# Designing a minibinder for a cyanobacterial DUF4351 protein

A tryptophan, with its broad indole ring, sits on one of the helices of this target, a DUF4351 domain-containing protein from Cyanophyceae. The site also includes a largely nonpolar strand and the loops around it. The binder is a 65-residue miniprotein. All structures and binding effects described here are computed, and none has been tested by experiment.

Target sequence: MSGVYFLPDGLRAAVVAINQLPVTPETLWFRLLGRGKVQRQAVEELVALPAEDLIRRNVLEIIYRWRISVMAQPELTQDERELIMNLTQAYEEARAQAVQEGVEQGVQLGQRQVVENLLRVRFGSVDEELSRVVDGLLLLSPEEFTPLCLQLSREELLARFAH

Starting binder: SDDYYVILLRDPPSKEEASRALARFFRRRGIRVRIRGNVLELGDLVLAPLPLAPDFFAFPIRRRR

Here is the predicted structure of the unmutated complex.
Amino acid sequence: MSGVYFLPDGLRAAVVAINQLPVTPETLWFRLLGRGKVQRQAVEELVALPAEDLIRRNVLEIIYRWRISVMAQPELTQDERELIMNLTQAYEEARAQAVQEGVEQGVQLGQRQVVENLLRVRFGSVDEELSRVVDGLLLLSPEEFTPLCLQLSREELLARFAH
Amino acid sequence: SDDYYVILLRDPPSKEEASRALARFFRRRGIRVRIRGNVLELGDLVLAPLPLAPDFFAFPIRRRR
């Protein structure tokens, strides 16, 4: 790959010329370690990744640790200060989105527990047939599934949601 | 220069050991290296370790002002 040079002598090390790297998804990681325009573009690409992306999540933690390490240094240039501010803003925006998505996932898990508990109270257990009913009920809002969980018989629930 | 260089280093278990390993590599090649904390100084260049993973470190190369 252009811009990558491996070092000898058993040291597992490489030198990377960041501004010589192609702008591709494979080089995103390295470009985030760069400066100026290259780094700003990489941060924009990072924030644009889907919130569930495992690489996005891992990179956000590394950028946060990097920001702490850089800010601990005694003197920063104006360019370094601006870069840290841009990275911090991009990290906080991406973190806020990731937190919101984690809340949404937690809400979905909580709703499953409620539906399962309602069915367990009414019918004793949630067997495989009722487990499929749970999946169907969770496509509805809580305002919709709660009356159904409380009012429909086992046979009505199976007929309506078990497929 | 317009080029931004980063040294990636794998295997040291801490940034302290990463800095020492990299300093040793440079010194074996006749390059004078001063270590302050975990920061390497090579003439007007400054290399500070950035942990990317438990055994994986980056040293962005910066010029001293």

Each design makes replacements in the template, the best binder so far, and is compared with it. At the start, the binder's first strand pairs with the target's strand from Ala14 to Ile18.

## The first strand and the chain ends

Problem: What do Asp2→Ser, Tyr4→Glu and Tyr5→Trp do to the starting binder?

Solution: Predicted affinity is about the same, and the template stays. The binder's Tyr4 lies against the target's Ile18, Gly34 and Arg35, and its Tyr5 against Val15 and Ala17, while its Asp2 only grazes Asn19. The variant cannot be placed reliably, so its contacts offer no explanation.

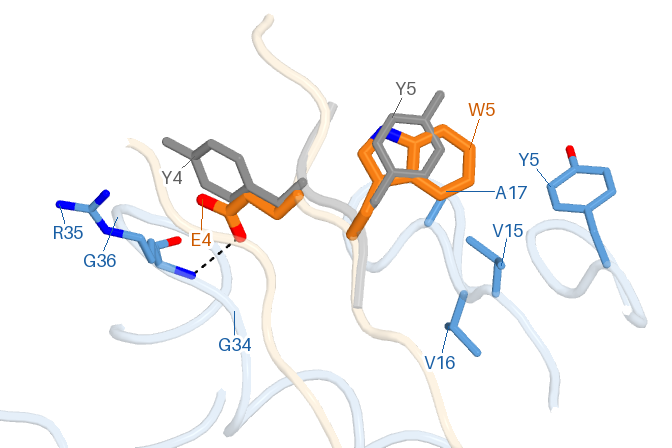
Tyr4→Glu and Tyr5→Trp near the target's Val15, Ala17 and Arg35, with old side chains gray, new ones orange and target residues blue. Only one of the repeated predictions is pictured each time, with dashes for its possible hydrogen bonds; the text follows the consensus of the predictions, so the two can differ.

Problem: How does the binder fare with Asp2→Asn and Arg65→Ser?

Solution: It is predicted to bind about as well, so neither is kept. The new Asn2 makes a backbone hydrogen bond to the target's Asn19. The short Ser65 gives up arginine's bond to the target's Glu75 backbone, and the binder's Tyr4 leaves Ile18 and Gly34. Gains and losses may cancel.

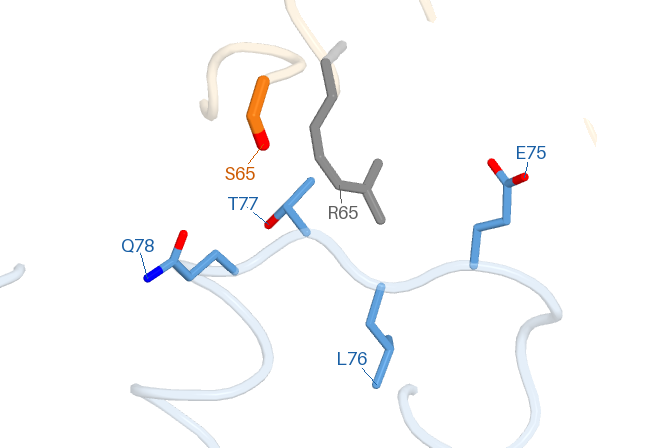
Arg65→Ser beside the target's Glu75 and Thr77.

Problem: What follows from Tyr5→Arg, Leu8→Arg and Arg62→Thr?

Solution: This design is predicted to bind more weakly and is dropped. Its pose is uncertain. Threonine removes a positive charge near the target's Arg35, but the new arginines bring charge to nonpolar surfaces, including the target's Val16 and Phe30, which Leu8 covers. That is a plausible cost.

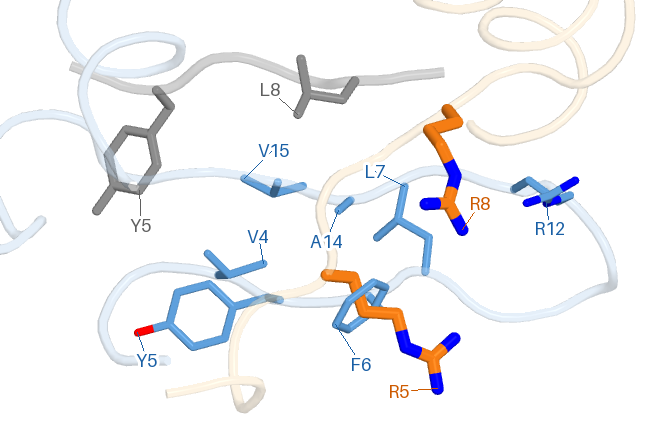
Tyr5→Arg and Leu8→Arg, overlaid on the earlier pose, near the target's Phe6, Ala14 and Val15.

## The loop around the target's Arg12

Problem: What does Leu9→Tyr do alone?

Solution: Predicted affinity hardly moves, and the template is unchanged. Leucine touches the target's Leu11, and the larger tyrosine reaches Ala13 too. The binder shifts, and its Leu52 takes over from its Val6 against the target's Leu33.

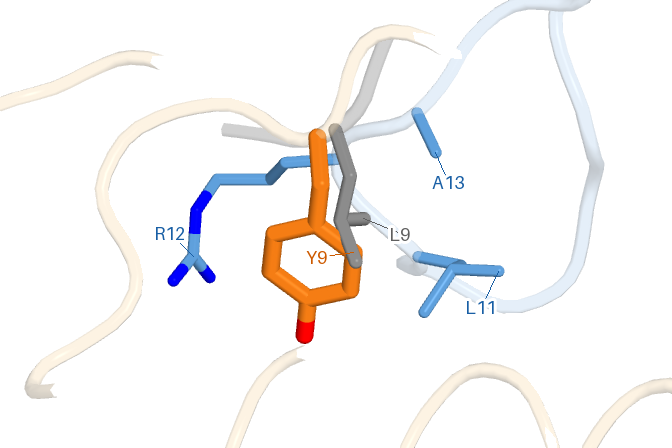
Leu9→Tyr near the target's Leu11, Arg12 and Ala13, with the old binder overlaid on the new pose.

Problem: What is the effect of Asp3→Asn with Tyr5→Leu?

Solution: The design performs much like the template in silico and is not kept. Asn3 lacks aspartate's hydrogen bonds to the target's Asn19 and Gln20, while Leu5 still covers Val15 and Ala17 in a shifted pose. Neither those bonds nor the ring appears essential here.

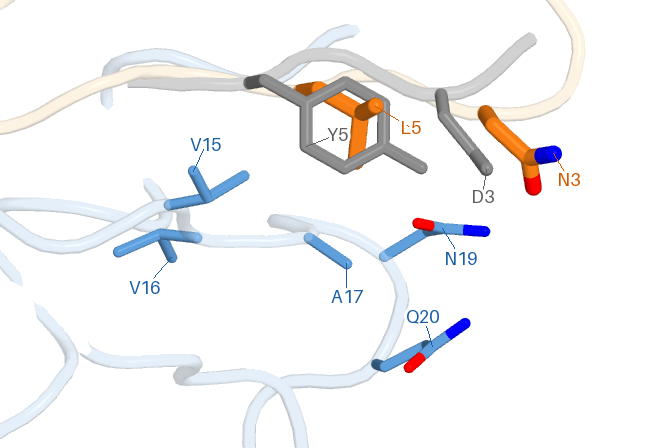
Asp3→Asn and Tyr5→Leu beside the target's Val15, Ala17, Asn19 and Gln20.

Problem: What happens when Leu9→Tyr joins Arg10→Gly and Phe25→Tyr?

Solution: This design is predicted to bind far more tightly and becomes the template. Tyr9 now rests on the target's Phe6, Arg12 and Ala13, and takes over position 10's backbone hydrogen bond to Arg12. Glycine removes a positive charge beside that arginine, and Tyr25 stays against the target's Leu7 and Leu11.

The strand pairing also slips by one residue: the binder's Asp3, rather than its Tyr4, bonds to the target's Ile18. Tyr9 alone made little difference, so the gain seems to need one or both of the other replacements.

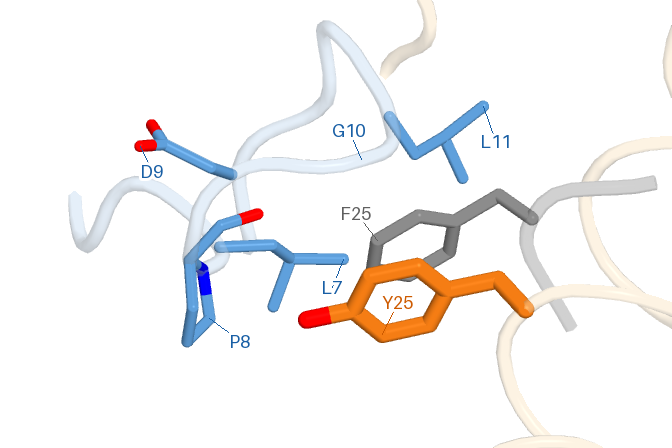
Phe25→Tyr beside the target's Leu7, Pro8 and Leu11.

## The strand facing the target's Val16 and Ile18

Problem: How do Tyr5→Phe, Tyr9→His and Arg62→Tyr compare with this template?

Solution: Predicted affinity is much lower, and all are discarded. The template's Tyr5 now pairs with the target's Val16, covers Ile18 and Leu33, and hydrogen bonds to the Leu33 backbone. Phenylalanine lacks the hydroxyl, and histidine offers the target's Phe6 a smaller ring. Either may outweigh removing a positive charge near its Arg35, but no dependable pose emerges.

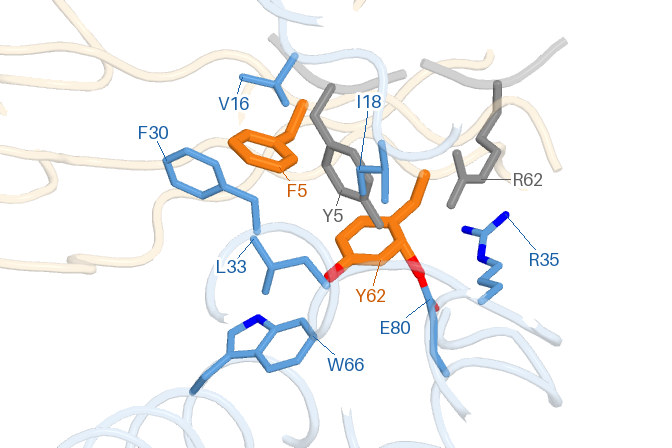
Tyr5→Phe and Arg62→Tyr with the target's Ile18, Leu33, Arg35 and Trp66.

Problem: What does Asp3→Val do alone?

Solution: The binder is predicted to bind better, and Val3 enters the template. Aspartate's salt bridge to the target's Arg35 is lost. Valine keeps the backbone pairing with the target's Ile18, nestles against Ile18, Gly34 and Arg35, and adds a backbone bond to Asn19. A compact, nonpolar residue that favors strands seems worth more here than the charge pair.

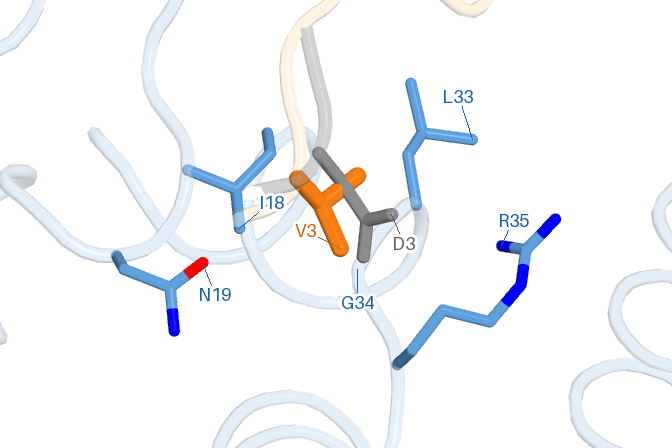
Asp3→Val among the target's Ile18, Asn19, Gly34 and Arg35.

Problem: What comes of Tyr5→Arg, Tyr9→Ala and Ala21→Lys?

Solution: The design underperforms badly in silico, with no trustworthy pose, and is set aside. Arginine puts charge where a ring covers the target's Ile18 and Leu33, and alanine removes the ring beside its Phe6. The binder's Ala21 only brushes the target's Leu11, though lysine there could also contribute.

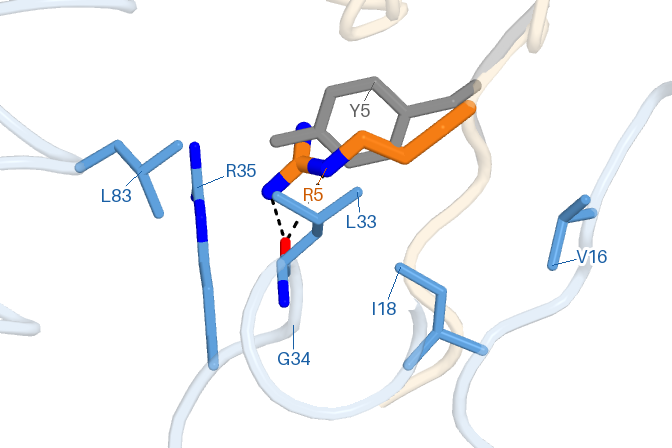
Tyr5→Arg near the target's Val16, Ile18 and Leu33.

Problem: How does the binder respond to Val3→Tyr, Ile7→Leu and Tyr9→Ile?

Solution: It is predicted to bind far worse, so the template stands. All three positions lose their backbone pairing and keep only glancing contact. Tyr3 leaves the target's Ile18, Leu7 leaves Val16 and Phe30, and Ile9 leaves Phe6. Side-chain shape may matter as well as hydrophobicity.

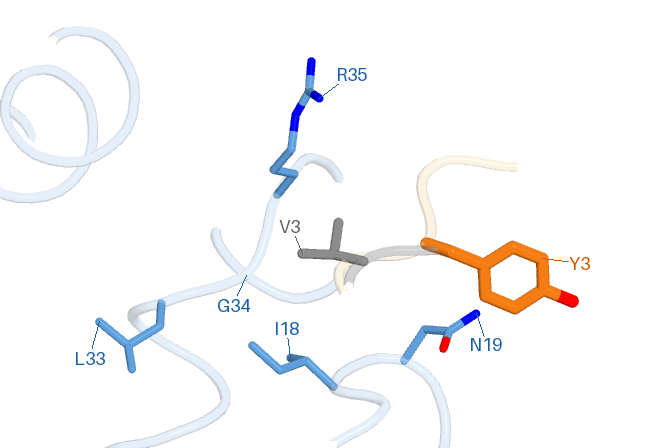
Val3→Tyr near the target's Ile18, Asn19 and Arg35.

Problem: What do Tyr9→Asp, Pro51→Arg and Ala53→Leu produce?

Solution: Predicted affinity falls sharply, and none is kept. Aspartate might pair with the target's Arg12 but cannot cover Phe6 as a ring does. The binder's Pro51 bonds through its backbone to the target's Trp66 and contacts Val70 and Glu80, while its Ala53 skims Trp66. Without a credible new pose, the cause stays open.

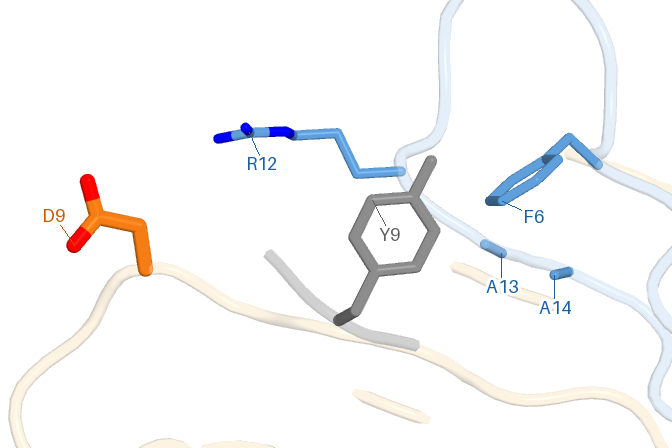
Tyr9→Asp, overlaid on the earlier pose, near the target's Phe6, Arg12 and Ala13.

Problem: What is the result of Leu8→Glu alone?

Solution: The design is predicted to bind much more weakly and is dropped. Leucine lies against the target's Ala13, and the variant has no well-defined pose. A carboxylate is probably costly on this nonpolar surface, though the lost contact alone seems too modest to explain the drop.

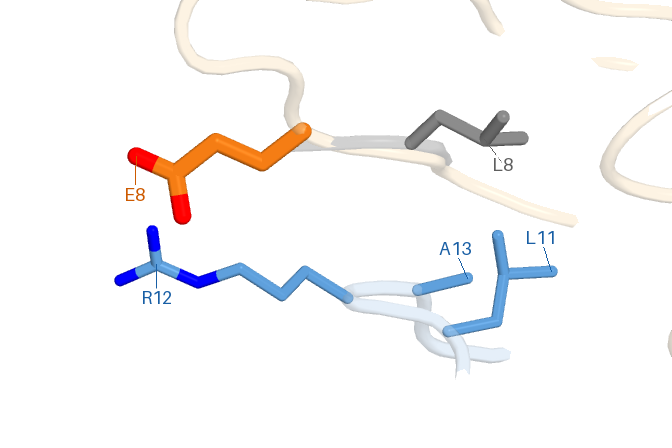
Leu8→Glu, overlaid on the earlier pose, beside the target's Leu11, Arg12 and Ala13.

Problem: And what about Ile7→Thr?

Solution: Predicted affinity is far lower, so isoleucine stays. It pairs with the target's Ala14 backbone and packs against Val16 and Phe30. Threonine keeps the branched shape but is smaller and polar, and the pose becomes unreliable. This patch appears to need nonpolar bulk.

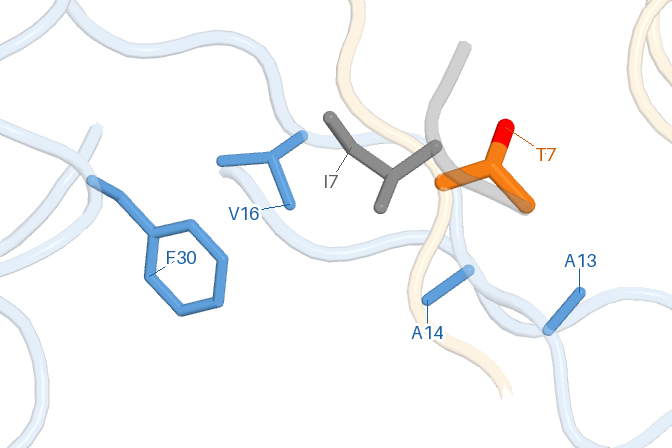
Ile7→Thr facing the target's Ala14, Val16 and Phe30.

## The target's helices and neighboring loops

Problem: What changes with Asp2→Gly, Leu22→Glu and Phe56→Met?

Solution: The design is predicted to bind much worse and is discarded. Glu22 gains a salt bridge to the target's Arg12, but Met56 loses phenylalanine's hold on Trp29 and Leu33. The strand slips again, with the binder's Gly2 displacing its Val3 opposite the target's Ile18. The new charge pair apparently cannot compensate.

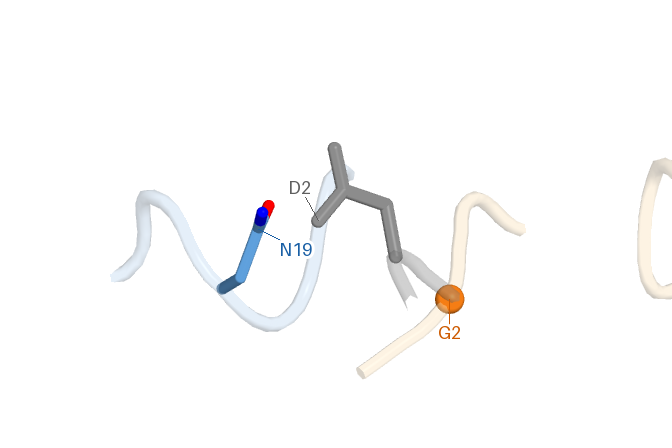
Asp2→Gly beside the target's Asn19.

Problem: How does Leu50→Met fare?

Solution: It outperforms the template in silico and is carried forward. Leucine contacts the target's Trp66 and Leu83, whereas methionine contacts Glu80 and Leu83. The binder's Pro60 also reaches the target's Asp79, while its Pro51 leaves Glu80. A longer, flexible side chain may fit this helical surface better.

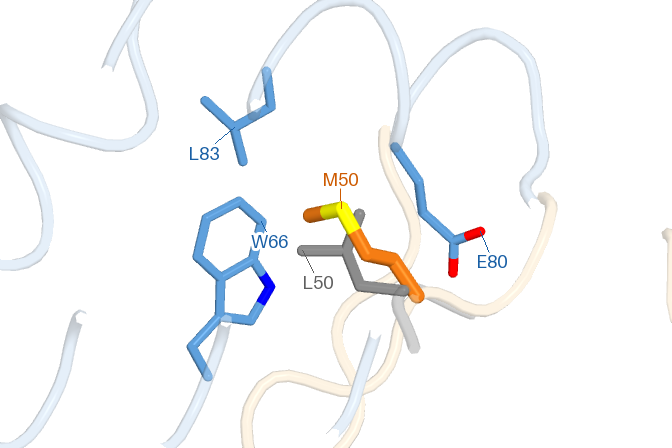
Leu50→Met near the target's Trp66, Glu80 and Leu83.

Problem: What follows from Val6→Ala, Tyr9→Leu and Tyr25→Phe?

Solution: This design is predicted to bind far more weakly, leaving the template in place. Leu9 keeps its bond to the target's Arg12 but loses Phe6 and Ala13. Phe25, lacking a hydroxyl, loses the hydrogen bond to the target's Pro8 backbone. Position 6 makes little contact either way, although alanine may weaken the strand. Any of these could contribute.

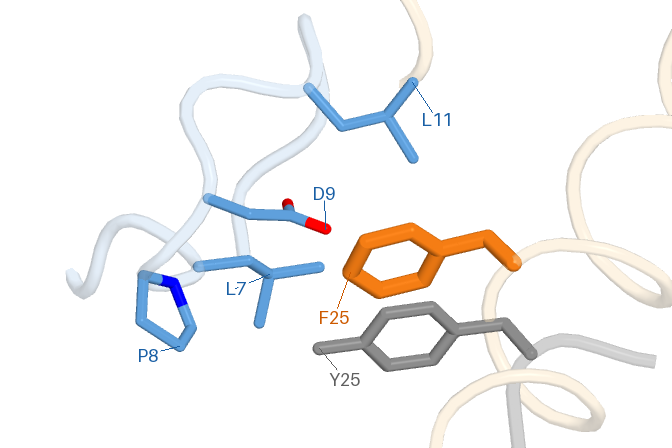
Tyr25→Phe beside the target's Leu7, Pro8 and Leu11.

Problem: What do Leu8→Met and Ala53→Tyr do together?

Solution: Predicted affinity is higher, and both enter the template. Met8 contacts the target's Leu11 in place of Ala13. Where alanine only grazes the target's Ser69, Tyr53 spreads across Ile62, Arg65 and Trp66, a surface suited to an aromatic ring. The binder's Gly10 also gains a backbone bond to the target's Arg12. Neither replacement is tested alone, so the credit cannot be divided.

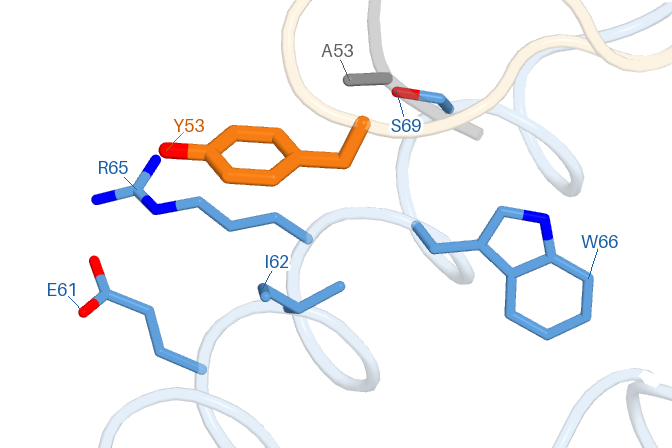
Ala53→Tyr near the target's Ile62, Arg65, Trp66 and Ser69.

## What this target wants from a binder

The best design carries Asp3→Val, Leu8→Met, Leu9→Tyr, Arg10→Gly, Phe25→Tyr, Leu50→Met and Ala53→Tyr. It is predicted to bind far more tightly than the starting binder, and its interface is modeled with confidence.

Best binder: SDVYYVIMYGDPPSKEEASRALARYFRRRGIRVRIRGNVLELGDLVLAPMPLYPDFFAFPIRRRR

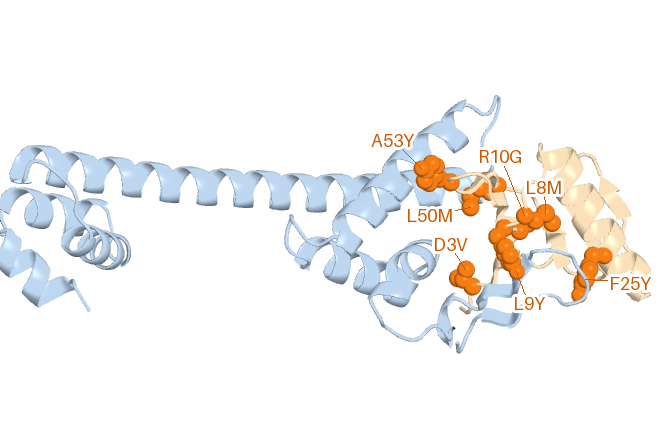
The whole complex, with the target pale blue, the binder pale orange and side chains that differ from the start as orange spheres.

The predictions favor a binder strand whose positions 3, 5, 7 and 9 pair with the target's Ile18, Val16, Ala14 and Arg12. Position 3 suits a compact nonpolar residue, and position 7 a larger one such as isoleucine. Position 8 accepts leucine or methionine. Tyrosines at 5, 9 and 25 supply ring packing, with hydrogen bonds to the target's backbone, and glycine at 10 avoids like charge beside its Arg12. The support for these four comes from combined replacements.

On the target's helices, the models favor flexible methionine at binder position 50 against Trp66, Glu80 and Leu83, with Pro51 retained and an aromatic ring at 53 over Ile62, Arg65 and Trp66.

The predictions argue against threonine at binder position 7, glutamate at 8, and giving up nonpolar packing for the sake of a salt bridge.